Client: My target is cyclic di-AMP receptor A from Bacillota, and the binder is a nanobody.

Target sequence: MKLIIAIVQHEDSLVLIDALMEAKLYVTKLSTTGGFLKMGNTTLLIGTEQARIEQVLTIIRETCHSREQFMATALPFDSAGVGINSFPVKVNVGGATVFIIDVERFEKF

Starting design: QLQLVESGGGLVQAGGSMRLSCAASRNVRYLTMGWHRQAPGKQRELVAKILLSLPEYADSVKGRFTISRDNTKNTVYLQMNSLKVEDTAVYYCAARRPLREDYYWGQGTQVTVSS

How does it sit?

Consultant: All structures and binding changes here are computed, with no measurement to confirm them. Numbering runs sequentially along each chain rather than by an antibody scheme.

The nanobody lies against an acidic, helical surface. In CDR1, Y30 rests on target V15 and hydrogen-bonds to target R67, whose positive charge lies near that of binder R29. In CDR2, L51 covers target A19, L52 meets target E62 and T63, and S53 hydrogen-bonds to E62. Binder K49 forms a salt bridge with target E22, which also has the like-charged binder E56 nearby. In CDR3, R96 pairs with target D18 and E22, while P98 and L99 lie along the target stretch from L14 to D18.

Client: What does L52H do in CDR2, where the leucine touches target E62 and T63?

Consultant: It is predicted to impair binding, so the starting design remains the running best. The variant cannot be placed reliably on the target. Leucine may suit the nonpolar parts of those side chains better than a polar ring does.

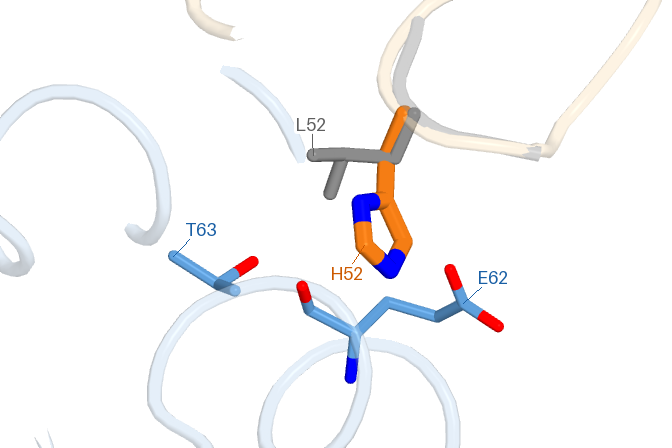
L52H is laid onto the earlier pose near target E62 and T63, with the old side chain gray, the new one orange and target residues blue. In every panel, a dashed line is a polar contact in that particular model; some don't hold up in repeat predictions, and the text doesn't count them.

Client: What about R97I in CDR3? That arginine has no stable contact with the target.

Consultant: The calculation favors it, and it becomes the running best. Isoleucine makes no stable contact either, but the pose shifts. Binder T32 and L51 reach target E22, and L52 reaches target I59, while P98 leaves target D18. Both like-charge pairings disappear. The benefit is probably indirect, through better seating and less repulsion.

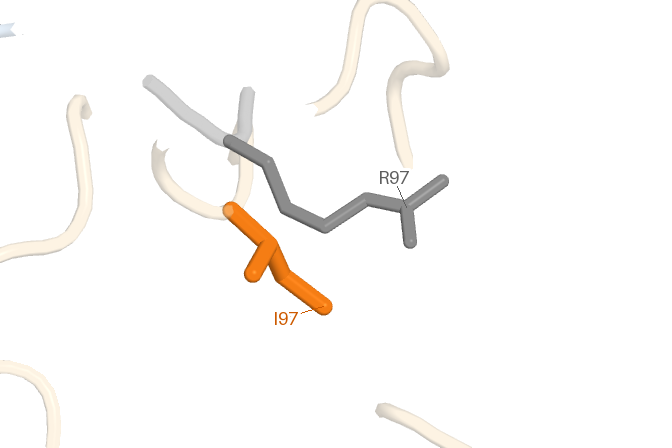
R97I is shown with the old binder laid onto the new pose and no target residue close enough to draw.

Client: With R97I carried forward, how does L99G fare? This CDR3 leucine leans on target D18 and hydrogen-bonds to it through the backbone.

Consultant: Predicted binding is about the same, and the swap is not kept. Glycine retains the backbone bond, and binder P98 takes up contact with D18. That suggests the main chain matters more here than the side chain.

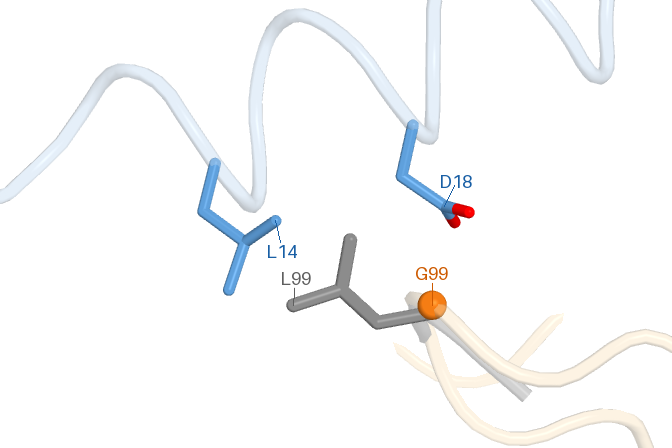
L99G is shown with target L14 and D18.

Client: In CDR2, S53 has both side-chain and backbone hydrogen bonds to target E62. What happens with S53N?

Consultant: It is predicted to diminish binding sharply, and no dependable pose emerges. Asparagine can also donate hydrogen bonds, but it is longer and may not fit where the loop approaches E62 so closely.

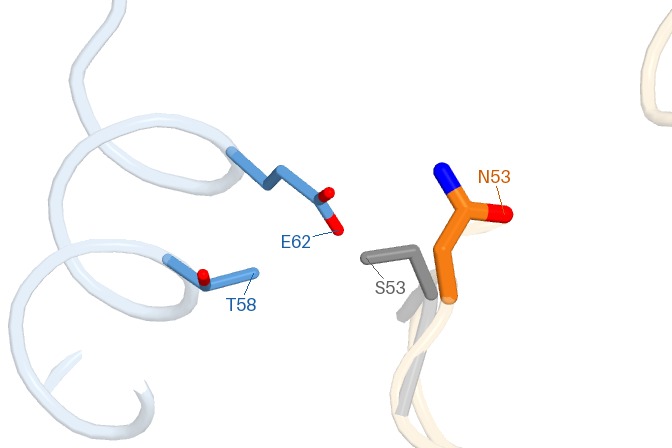
S53N is laid onto the earlier pose beside target T58 and E62.

Client: And L51E, at the CDR2 leucine that covers target A19, E22 and A23?

Consultant: This variant is strongly disfavored by the calculation, and its placement is uncertain. The likely problem is that glutamate takes nonpolar cover away from the alanines while bringing a negative charge next to E22.

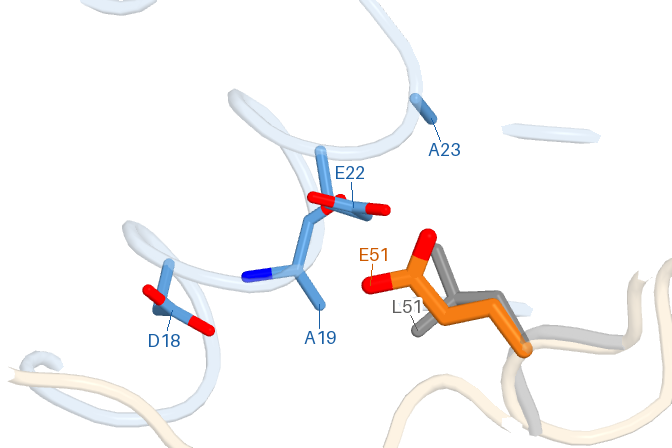
L51E is laid onto the earlier pose near target D18, A19, E22 and A23.

Client: Binder L52 now touches target I59, E62 and T63. What does L52F do?

Consultant: The calculation shows little preference, so leucine stays. Phenylalanine meets the same residues, suggesting room for a larger hydrophobic group. Binder R29 gains a salt bridge to target E62 while S53 loses its hydrogen bonds there, and those changes may offset each other.

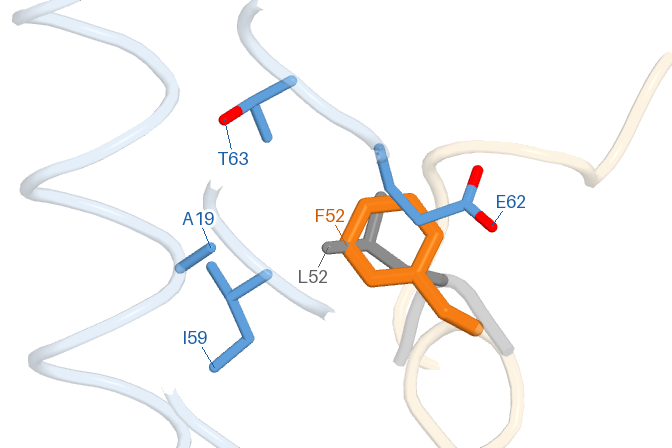
L52F is shown with target A19, I59, E62 and T63.

Client: What about Y30G in CDR1? In the running best, the tyrosine lies against target V15 and T63.

Consultant: It is predicted to impair binding severely. Glycine only grazes V15, and the pose shifts. Binder T32 and L51 lose target E22, and L52 loses target I59. Binder R29 gains a hydrogen bond to the backbone of target T63 but presses against the like-charged target R67. Glycine may leave the loop too flexible or unsupported to hold the earlier seating.

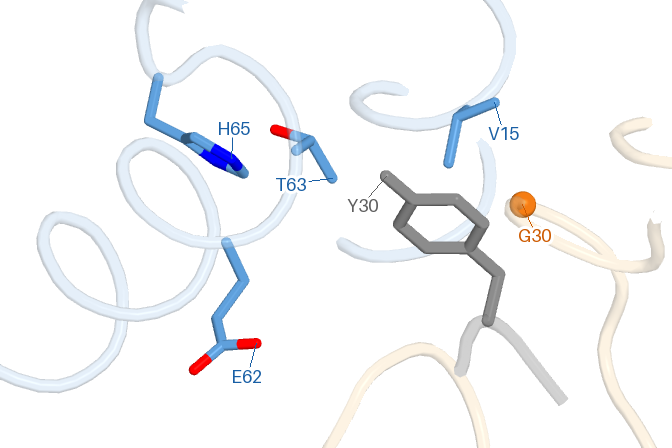
Y30G is shown with target V15, E62, T63 and H65.

Client: Back at binder L51, over target A19, E22 and A23, how does L51F fare?

Consultant: The calculation heavily disfavors it and gives no trustworthy pose. Hydrophobicity alone seems insufficient, since a rigid ring may be too bulky this close to the helix. Taken with L51E, that points to a need for both leucine's shape and its nonpolar character.

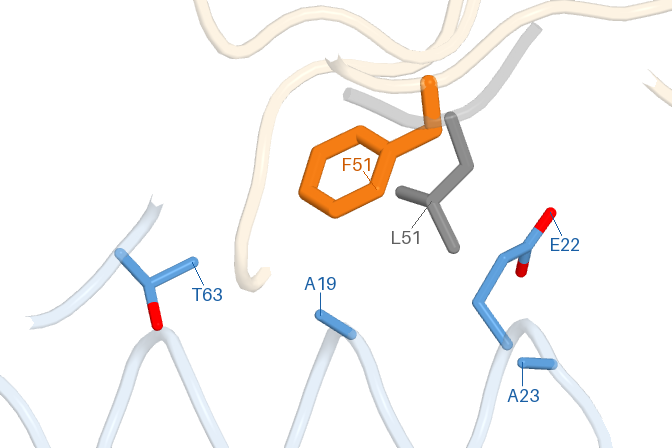
L51F is shown with target A19, E22, A23 and T63.

Client: And S53H, replacing the serine that hydrogen-bonds to target E62?

Consultant: That swap is predicted to diminish binding greatly, leaving the pose unresolved. L52F gives up the serine's bonds at little net cost, so lost bonds may not be the whole explanation. Crowding would account for both asparagine and histidine.

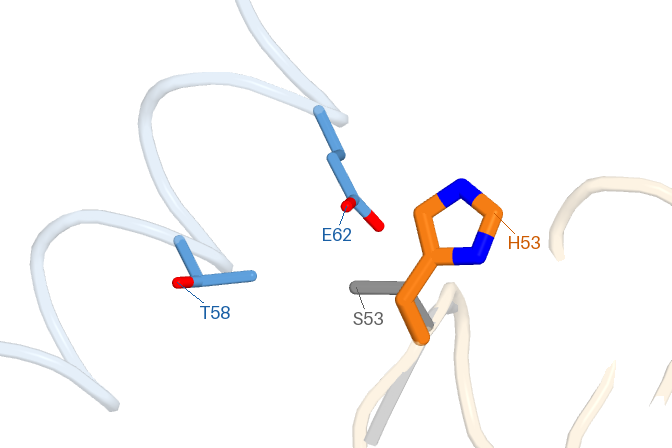
S53H is laid onto the earlier pose beside target T58 and E62.

Client: What does Y30I do, where the tyrosine meets target V15 and T63?

Consultant: It is predicted to boost binding and joins R97I in the running best. Isoleucine has no persistent target contact, but its neighbor L31 now settles on target D18 and A19, and binder P98 meets target V15. Given the glycine result, a branched side chain may support the loop while letting nearby residues approach more closely than tyrosine allows.

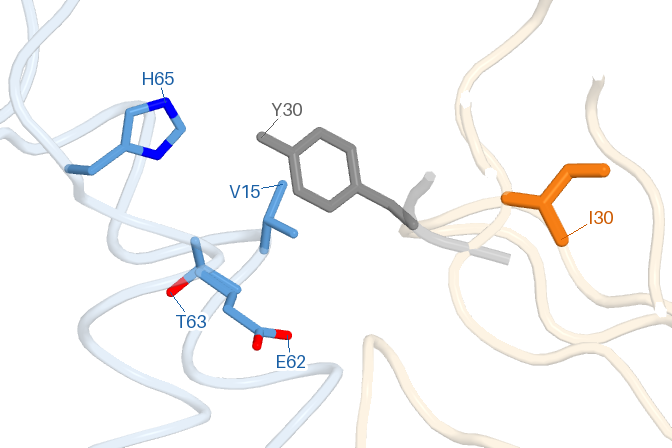
Y30I is shown with target V15, E62, T63 and H65.

Client: With both swaps in place, what about K49F? This CDR2 lysine forms a salt bridge with target E22.

Consultant: Predicted binding hardly changes, and lysine is retained. Phenylalanine finds no lasting contact. The bridge appears dispensable, perhaps because binder R96 also pairs with E22.

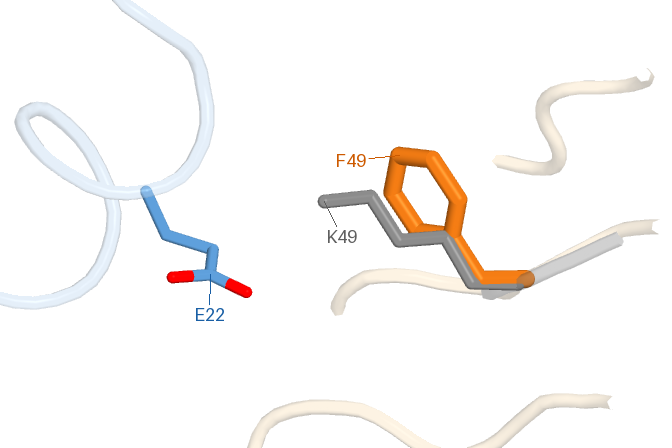
K49F is shown with target E22.

Client: How does R96H fare in CDR3, where the arginine bridges target D18 and E22?

Consultant: It is predicted to impair binding by a wide margin. Histidine touches E22 and hydrogen-bonds to it, but replaces neither salt bridge. Binder K49 also loses its bridge, and L31 leaves target D18 and A19. New contacts from binder I30 to D18 and from T32 to E22 apparently cannot compensate. Shorter and mostly neutral, histidine probably lacks the reach and charge to serve both acids.

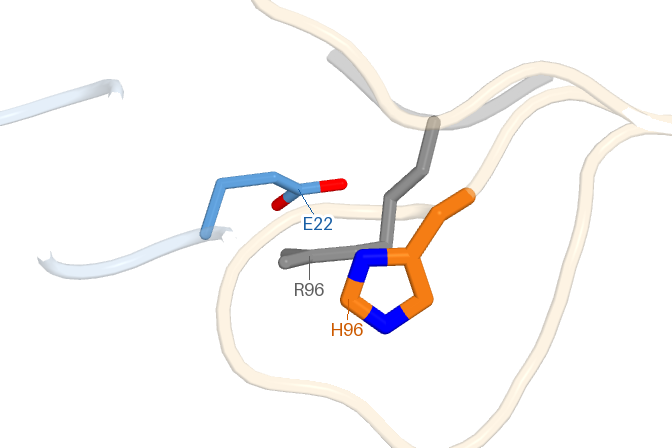
R96H is shown near target E22, with the old binder laid onto the new pose.

Client: In CDR2, L54 rests on target T58 and I59. What happens with L54W?

Consultant: The variant is strongly disfavored by the calculation. With no reliable pose, the cause is uncertain, but tryptophan may be too large to lie where leucine does.

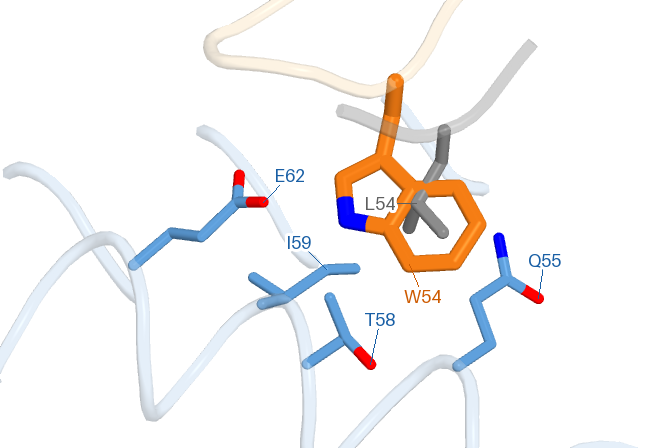
L54W is shown with target Q55, T58, I59 and E62.

Client: And R29L? This CDR1 arginine now hydrogen-bonds to the backbone of target E62.

Consultant: It is predicted to leave binding much as it is, so the running best stands. Leucine makes no consistent contact, which suggests that the arginine's bond contributes little.

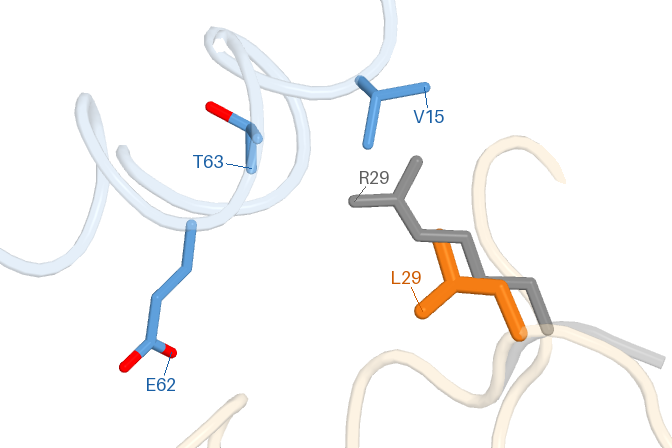
R29L is shown with target V15, E62 and T63.

Client: Binder L99 now lies against target L14, V15 and D18, keeping its backbone bond to D18. What does L99H do?

Consultant: It is predicted to diminish binding substantially. Histidine only brushes target D18 and M21, and the backbone bond is gone. Binder L31 loses target D18 and A19, and R96 loses its bridge to D18. Since glycine is tolerated in an earlier background, the likelier cause is a bulky polar ring disturbing the arrangement around D18, rather than the missing leucine.

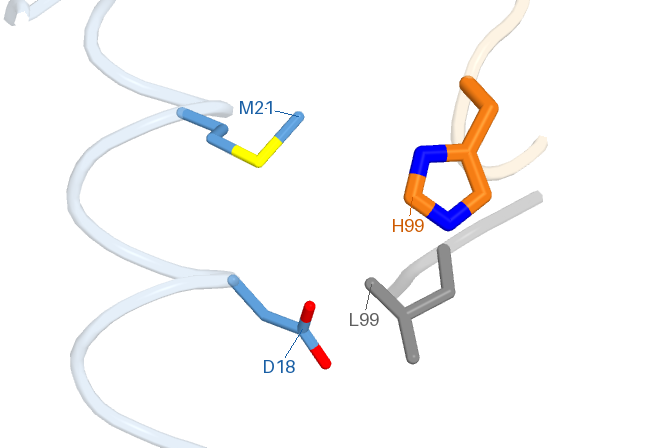
L99H is shown near target D18 and M21, with the old binder laid onto the new pose.

Client: What about L52H on this running best, where the leucine touches target I59, E62 and T63?

Consultant: Here it is heavily disfavored by the calculation, and no convincing pose is found. Phenylalanine's tolerance at this position suggests that histidine's polarity is more of a problem than its ring.

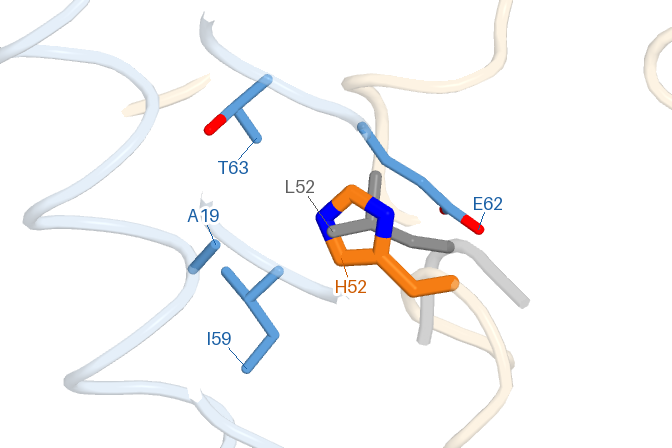
L52H is shown with target A19, I59, E62 and T63.

Client: Which design comes out best overall?

Consultant: The one carrying Y30I and R97I. Together they are predicted to improve binding greatly over the start, with moderate confidence in the modelled interface.

Final design: QLQLVESGGGLVQAGGSMRLSCAASRNVRILTMGWHRQAPGKQRELVAKILLSLPEYADSVKGRFTISRDNTKNTVYLQMNSLKVEDTAVYYCAARIPLREDYYWGQGTQVTVSS

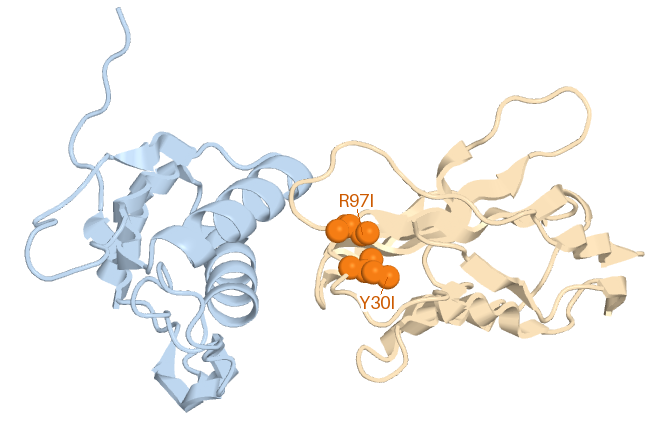
The whole final complex is shown with the target pale blue, the binder pale orange and the side chains that differ from the start as orange spheres.

Client: So what does this target want from a binder?

Consultant: The predictions favor a long, positive side chain at binder position 96 to span target D18 and E22. Around it, L99 keeps a backbone bond to D18, L31 covers D18 and A19, and Y103 hydrogen-bonds to E22, though no swap tests L31 or Y103.

In CDR2, they favor leucine at 51 over target A19, E22 and A23, leucine or phenylalanine at 52 against target I59, E62 and T63, a small serine at 53 beside E62, and leucine at 54 on target T58 and I59. Isoleucine is preferred at binder positions 30 and 97, apparently for how it seats other residues, while K49 and R29 each seem replaceable.

On the binder, the predictions argue against an acid at 51, larger side chains at 51, 53 or 54, glycine at 30, and histidine at 52, 96 or 99.